Client: The target is a GAF domain-containing protein from Comamonadaceae.

Target sequence: MNEIQWFVRACQIEGLEAALRELNARVPHRFTGVYRFEGDLMRSLALVDKAGEARPEHLAAVPFKDSFCQYVLREGGFQSGDTGADRRLDGHVYQGVVLSYHGVPVLDDAGQLFGSLCHFDQDSKELSDGEFAMMQRVARVIPAFLRSRSAGIALPAA

Starting binder: SKLTEREKRLLGIMAFFMRDKFKDKINIRPDGSFSLEDAENVENDPGLTRKARRFVRAYVRLQRKFLQ

Co-folded model of the target and the binder:
């Protein structure tokens, strides 16, 4: 589908973080990230801060049990525009401080859980159905670019 | 006793959200640190929502444990 060609092209030419910057620019959320599931941790593979700051060291690896990613992986996606009012999150350590979170699972070629793609913010933000669908679409191609990077990604010949 | 690896990571993540959410209420040093006293003052701020206060309280308990 050509609707994600802008994301694929950015991944190929500039890398995953640049592609996530373009994805982040479409939504009001401050942060957009790709996290790899590593058992008891979610490790940041790329994290964009709309404010233009470098990835905070502390967001490089998040305990799985304390992350909102656990709900993405369990439910096949998770959306909360106001976590403070979201009873599903009652008792969660970030409830009321990380006020918006929208996430989709990232699966590998075998259909196995790789991690998550998410938008989040300390302010309440809404995500349109169209932008949530876009997250689902780009999430499908993310593992291919990580494998290409591991294998020494070649630039397109043309 | 010392924090677990999970608690150390959580403390760092929560400190990041403390700095970002409450920057006008704490004195952030050049290395990004802020005092336990400042965090305790945020905990006692009457303007916090109930859930934000719960977050700050949890942070204060971890920072206290770390400093022991």
């Amino acid at each position: 589908m050509n609707e994600i060609q802008w994301f694929v092209r950015a991944c190929q030419i500039e890398g995953l973080e640049a592609a996530l910057r373009e994805l982040n620019a479409r939504v009001p959320h401050r942060f957009t990230g790709v996290y790899r599931f590593e058992g008891d941790l979610m490790r940041s593979l790329a994290l964009v801060d709309k404010a233009g700051e470098a990835r905070p060291e502390h967001l490089a690896a998040v305990p799985f049990k304390d992350s909102f990613c656990q709900y993405v992986l369990r439910e096949g996606g998770f959306q909360s525009g106001d976590t403070g009012a979201d009873r599903r999150l009652d008792g969660h350590v970030y409830q009321g401080v990380v006020l918006s979170y929208h996430g989709v699972p990232v699966l590998d070629d075998a259909g196995q859980l790789f991690g998550s793609l998410c938008h989040f913010d300390q302010d309440s933000k809404e995500l349109s159905d169209g932008e949530f669908a876009m997250m689902q679409r780009v999430a499908r191609v993310i593992p291919a670019f990580l494998r290409s990077r591991s294998a020494g990604i070649a630039l397109p010949a043309a | 006793s010392k924090l677990t690896e999970r608690e150390k990571r959580l403390l760092g993540i929560m400190a990041f959200f403390m700095r970002d959410k409450f920057k006008d209420k704490i004195n952030i040093r050049p290395d990004g640190s802020f005092s336990l006293e400042d965090a305790e003052n945020v905990e006692n701020d009457p303007g916090l929502t109930r859930k934000a206060r719960r977050f700050v309280r949890a942070y204060v308990r971890l920072q206290r444990k770390f400093l022991q």

Consultant: Every structure and effect here is predicted, and none comes from a binding measurement.

Client: What does M18F do in the binder's first helix?

Consultant: The modelled interaction stays about the same. Neither methionine nor phenylalanine keeps a steady contact with the target here, so the ring probably has little to offer. The starting design remains the baseline.

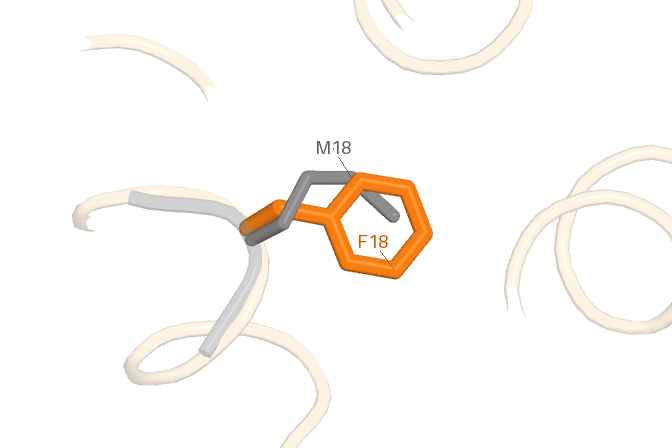
M18F, with no target residue near enough to draw; close-ups show the old side chain in gray, the new in orange and target residues in blue. Here and below, any dashes link polar atoms that lie close in one sampled model; the description keeps to bonds found in a majority of the models.

Client: And I13V, in the same helix?

Consultant: The modelled interaction gets stronger. Isoleucine lies against the target's H58, V62 and Y94; valine keeps V62 and Y94 and meets L59 in place of H58. Being a carbon smaller, it may settle more easily into this largely hydrophobic patch. I13V joins the baseline.

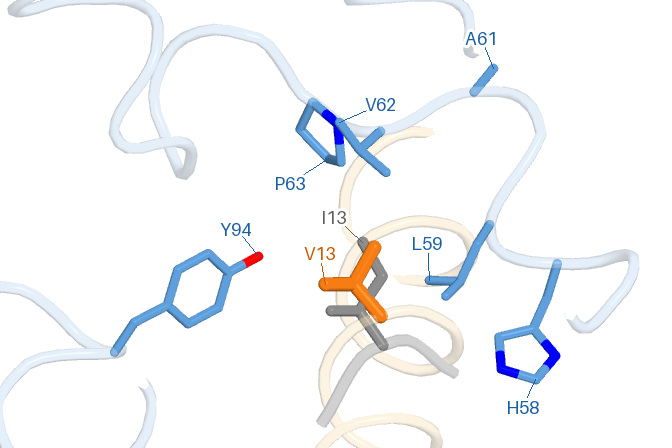
I13V among target residues H58, L59, V62 and Y94.

Client: What about A52S, in the third helix?

Consultant: It makes little difference to the modelled interaction. Alanine only grazes the target's V97, while serine forms a hydrogen bond to the backbone of target G96. That bond may merely repay the cost of taking the hydroxyl out of water. A52 stays.

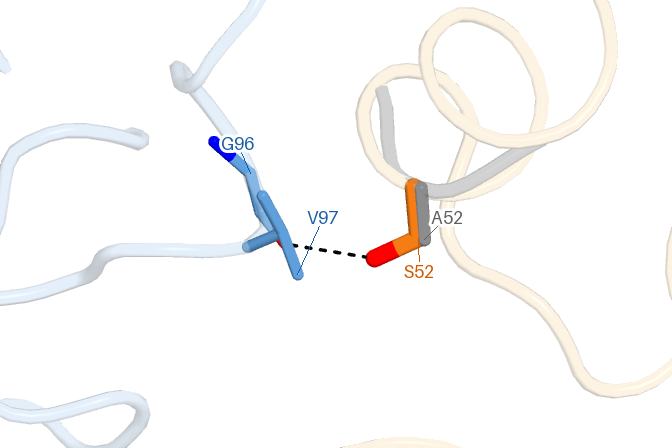
A52S beside target residues G96 and V97.

Client: Back in the first helix, how does F16Y fare?

Consultant: The modelled interaction holds level. Both rings rest against the target's F31, P56 and L59, which suggests that the ring does the work and the hydroxyl is simply tolerated. The baseline keeps F16.

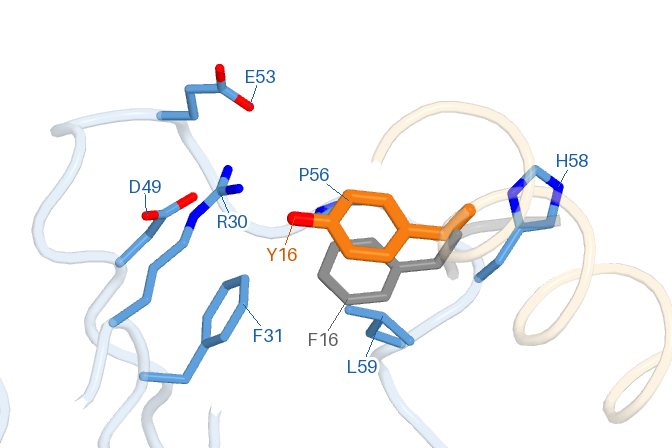
F16Y with target residues including F31, P56 and L59.

Client: And the replacement R9P?

Consultant: It weakens the modelled interaction. Arginine lies along the target's L41 and P63, whereas proline touches A61 and P63. Other contacts rearrange, with binder F16 losing target P56. Proline lacks a backbone amide hydrogen and may distort the first helix. R9 stays.

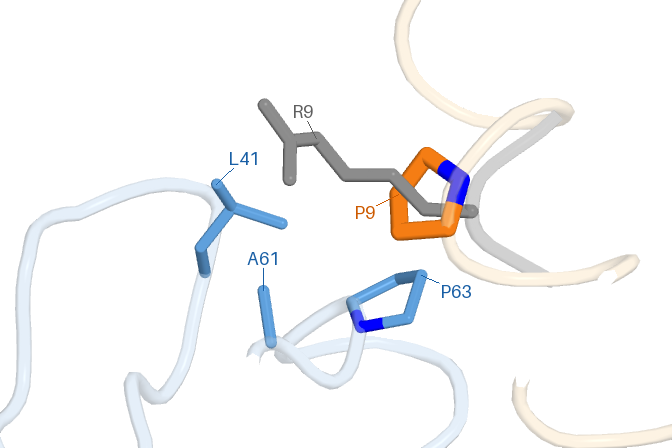
R9P near target residues L41, A61 and P63.

Client: What happens with F17L?

Consultant: This candidate has a stronger modelled interaction. Leucine preserves this first-helix position's contacts with the target's Y94 and V98 and adds Q122. A smaller, more flexible hydrophobic side chain may fit these surroundings more comfortably. The baseline now carries I13V + F17L.

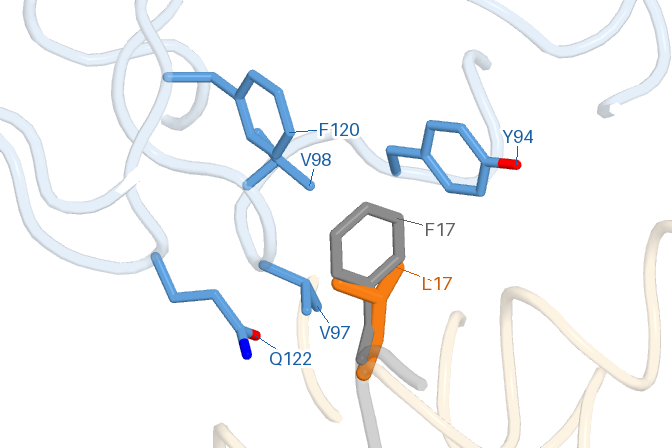
F17L among target residues Y94, V97, V98, F120 and Q122.

Client: How about F16V + L17Q + D20P + K51E?

Consultant: The modelled interaction gets far weaker. The binder cannot be placed reliably, so its new contacts are unknown. In the baseline, F16 and L17 cover hydrophobic target surface, while D20 and K51 form salt bridges with the target's R30 and D90. Lost packing, a helical proline and a reversed charge could all hurt, but their effects cannot be separated. None is kept.

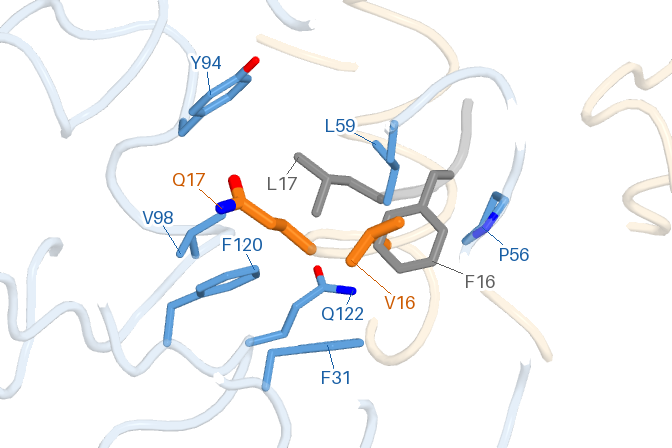
F16V and L17Q laid onto the baseline pose, near target residues F31, P56, L59, Y94 and V98.

Client: What does V13I do to the present baseline?

Consultant: Restoring isoleucine makes the modelled interaction weaker. It again touches the target's H58 instead of L59, and binder K21 loses target V97. This agrees with the earlier comparison of the two side chains, and V13 stays.

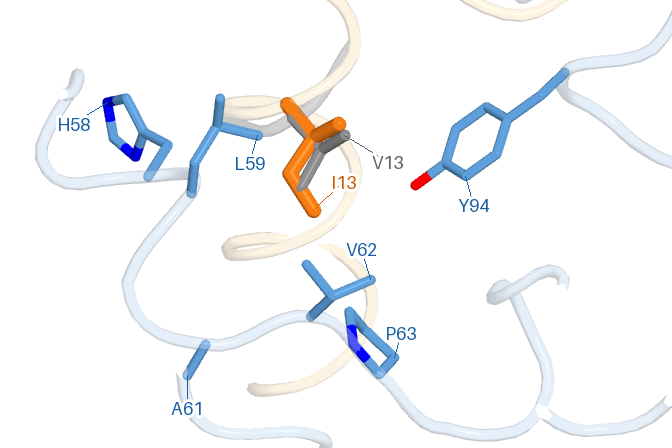
V13I beside target residues H58, L59, V62 and Y94.

Client: And F16M alone?

Consultant: The modelled interaction becomes much weaker. Phenylalanine sits against the target's F31, P56, H58 and L59, but with methionine there is no dependable binding arrangement to inspect. Hydrophobicity alone seems insufficient, perhaps because a flexible chain cannot supply a ring's broad, rigid face. F16 is retained.

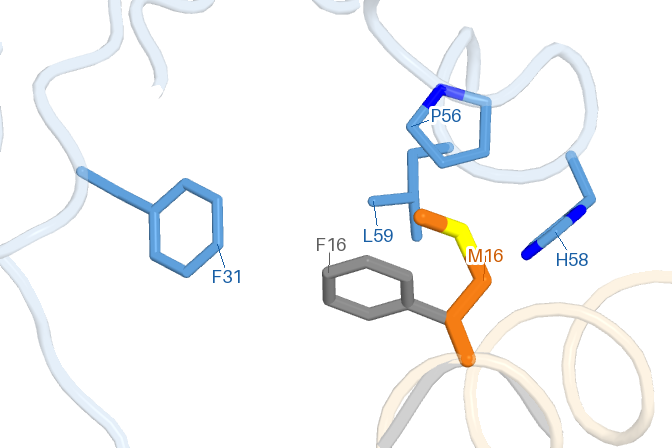
F16M laid onto the baseline pose, with target residues F31, P56, H58 and L59.

Client: What comes of V13I + L17F + K21Q + R29N?

Consultant: A far weaker modelled interaction. I13 keeps valine's partners this time, and F17 trades the target's Y94 for V97. Q21 hydrogen-bonds to target Q122 but loses lysine's bond to that residue's backbone and its contact with V97. Binder position 29, in a loop, has no steady contact either way, and binder R9 ends up near the like-charged target R43. The candidate undoes two favorable replacements, but no single change can take the blame. The baseline stands.

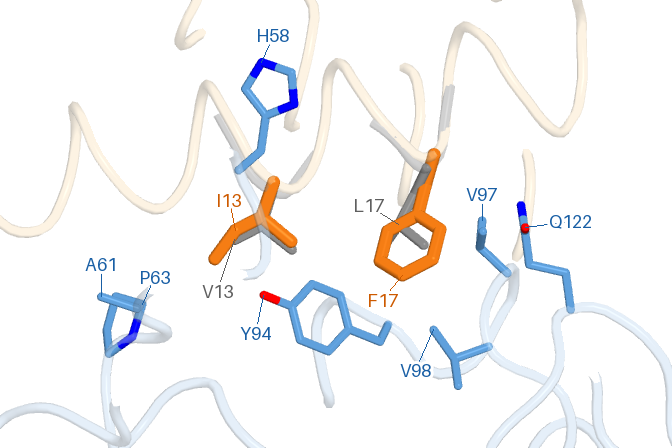
V13I and L17F with target residues including H58, Y94, V97, V98 and Q122.

Client: And R6K + V13W + R19N + D20H, all in the first helix?

Consultant: Together they weaken the modelled interaction greatly. Position 6 leaves the target's P63 and D66 for a salt bridge with D40. N19 loses arginine's hydrogen bond to target H58, and H20 has a hydrogen bond to target R30 where aspartate had a salt bridge. W13 reaches further, to the target's Y35 and L47, and hydrogen-bonds to Y94. Its bulk may unsettle its neighbors, though that is not isolated here. None carries forward.

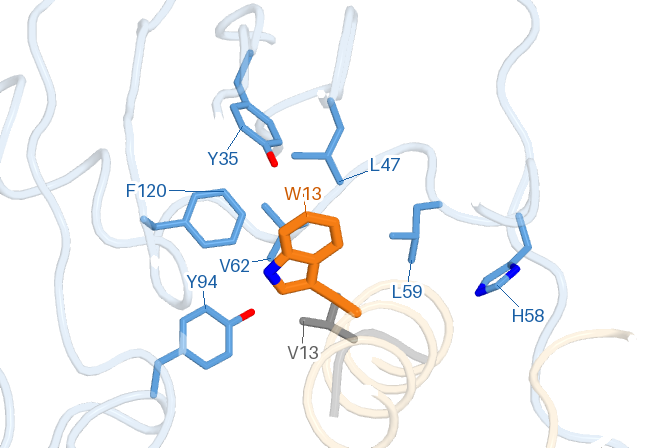
V13W among target residues Y35, L47, L59, V62 and Y94.

Client: How does L17F + D20L + A58R + F66E compare?

Consultant: The modelled interaction strengthens. L20 gives up aspartate's salt bridge to target R30 and hydrogen bond to Q122, and lies against the target's F31 and Q122. F17 keeps target V98 and exchanges Y94 and Q122 for F120. In the third helix, R58 just brushes target V93, position 66 makes no lasting contact before or after, and F55 gains target Y94.

Broader hydrophobic contact is a plausible cause, but no replacement earns the credit alone, especially as leucine beat phenylalanine at 17 earlier. All four enter the baseline.

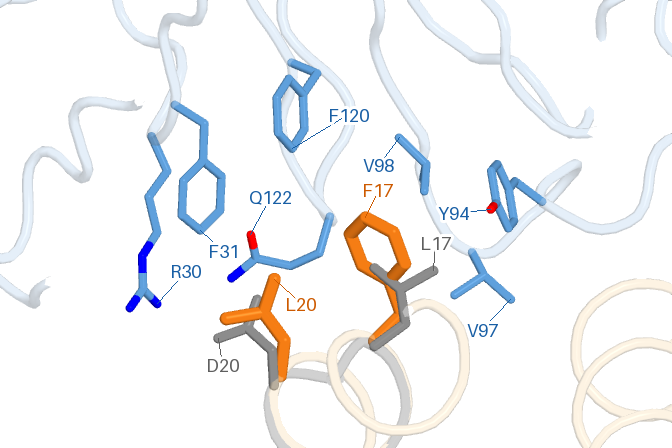
L17F and D20L with target residues including R30, F31, V98, F120 and Q122.

Client: What about K21F, in the first helix?

Consultant: The modelled interaction is much weaker. Lysine touches the target's V97 and hydrogen-bonds to the Q122 backbone. Phenylalanine contacts target V97, V98 and Q122 but cannot make that bond. Binder F17 also loses target F120, and binder K51 its salt bridge to target D90. Extra packing apparently cannot compensate, so K21 stays.

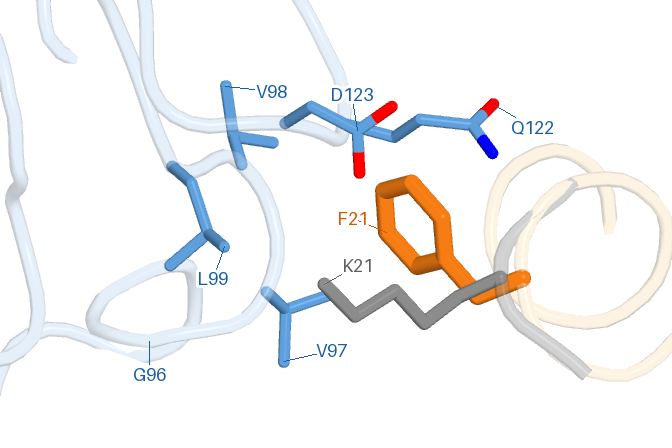
K21F near target residues V97, V98 and Q122.

Client: And R9V?

Consultant: This candidate's modelled interaction is weaker. Valine keeps the target's L41 and P63 and adds A61 and V62, yet in the binder's third helix K51 loses its salt bridge to target D90 and F55 loses target Y94. The local gain may come at the expense of the fit elsewhere. The baseline keeps R9.

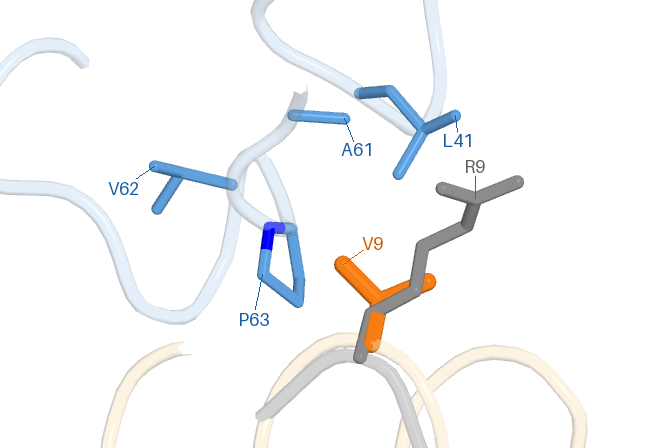
R9V against target residues L41, A61, V62 and P63.

Client: What does R6H do?

Consultant: The modelled interaction is essentially unchanged. Histidine still touches the target's P63, adds K65, and forms a hydrogen bond to D66 in place of arginine's salt bridge. A polar partner for D66 may be enough here, without a full charge. R6 remains.

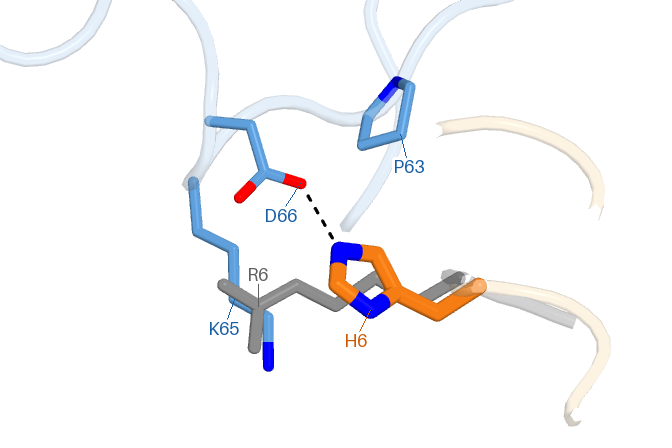
R6H beside target residues P63, K65 and D66.

Client: And L10K, a turn along the helix?

Consultant: The modelled interaction gets weaker. Leucine rests against the target's D66 and Y94; lysine gains a salt bridge to D66 but swaps Y94 for V93. Since binder R6 already pairs with D66, another charge may add too little to offset losing leucine's packing. L10 stays.

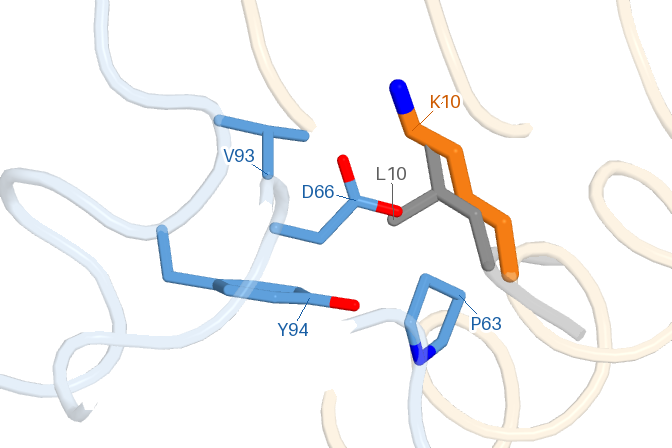
L10K with target residues P63, D66, V93 and Y94.

Client: How does F16L fare?

Consultant: Leucine weakens the modelled interaction. It retains the target's P56 and L59 but loses F31, and the binder shifts: its R6 and L10 now touch target V93, and its R9 pairs with target D66. The ring seems to help hold the helix in place, so the baseline keeps F16.

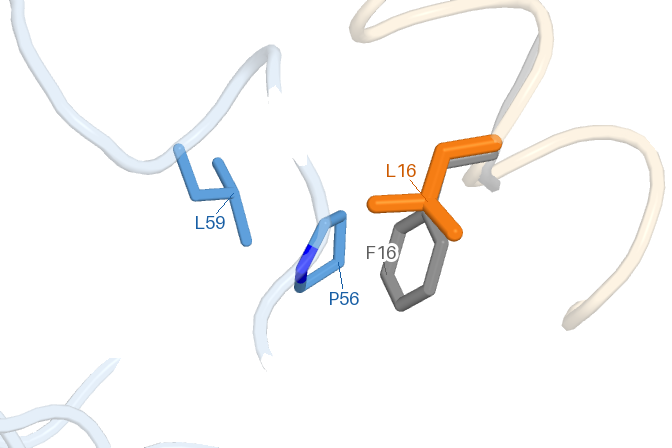
F16L, with the baseline binder laid onto the new pose, near target residues P56 and L59.

Client: What about V13M?

Consultant: The modelled interaction comes out weaker. Methionine meets the same target residues as valine, L59, V62 and Y94, so the contacts do not explain the result. A preference for a compact side chain would fit both this and the isoleucine comparisons. V13 is kept.

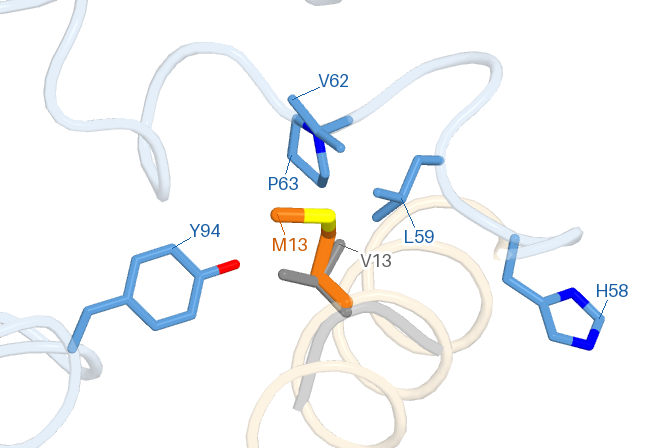
V13M among target residues H58, L59, V62, P63 and Y94.

Client: And K21D?

Consultant: It makes the modelled interaction far weaker. Aspartate only skims the target's R30 and Q122, losing the V97 contact and the backbone hydrogen bond. Binder V13, F17 and R19 also lose their links to target V62, F120 and H58, respectively. As with K21F, lysine's reach and hydrogen-bond donor seem to be missed. K21 stays.

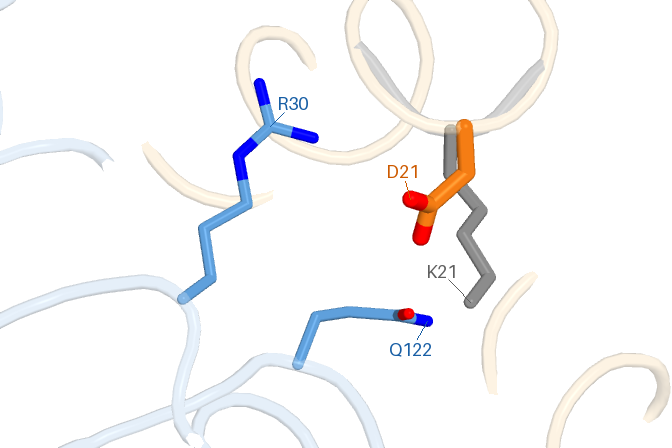
K21D, with the baseline binder laid onto the new pose, near target residues R30 and Q122.

Client: Which candidate is best overall?

Consultant: The one that differs from the start by I13V + D20L + A58R + F66E, with position 17 back at phenylalanine. Its modelled interaction is far stronger than the starting design's, and its interface is predicted with confidence.

Its sequence: SKLTEREKRLLGVMAFFMRLKFKDKINIRPDGSFSLEDAENVENDPGLTRKARRFVRRYVRLQRKELQ

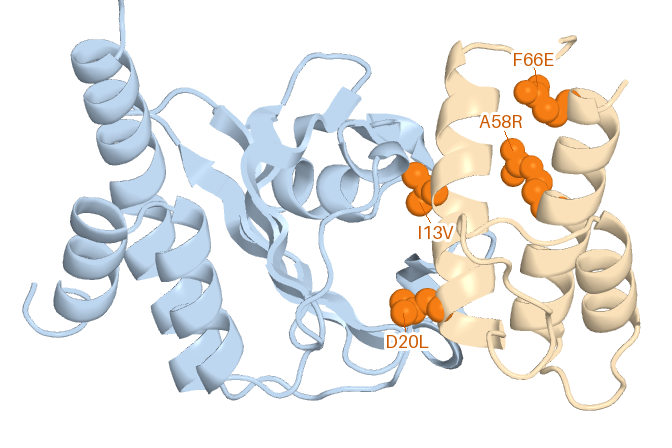
The whole final complex, with the target in pale blue, the binder in pale orange and side chains that differ from the start as orange spheres.

Client: So what does this target want from a binder?

Consultant: The predictions favor a hydrophobic face on the first helix: leucine at 10 against target Y94, compact valine at 13 against target L59, V62 and Y94, and phenylalanine or tyrosine at 16 against target F31, P56 and L59. Position 17 takes leucine or phenylalanine beside target V98, perhaps depending on its neighbors. Leucine at 20, beside target F31, is supported only as part of a combination.

Around that face, they favor polar anchors: arginine or histidine at 6 for target D66, and lysine at 21 for the target's Q122 backbone, with arginine at 9 lying along target L41 and P63. In the third helix, K51 pairs with target D90, R54 hydrogen-bonds to target Q95, and F55 covers target V93, Y94 and V97, though none is varied alone.

They disfavor proline or valine at 9, lysine at 10, larger side chains at 13, nonaromatic ones at 16, and giving up lysine at 21. An added local contact is no guarantee of a stronger modelled interaction, particularly when others are lost across the interface.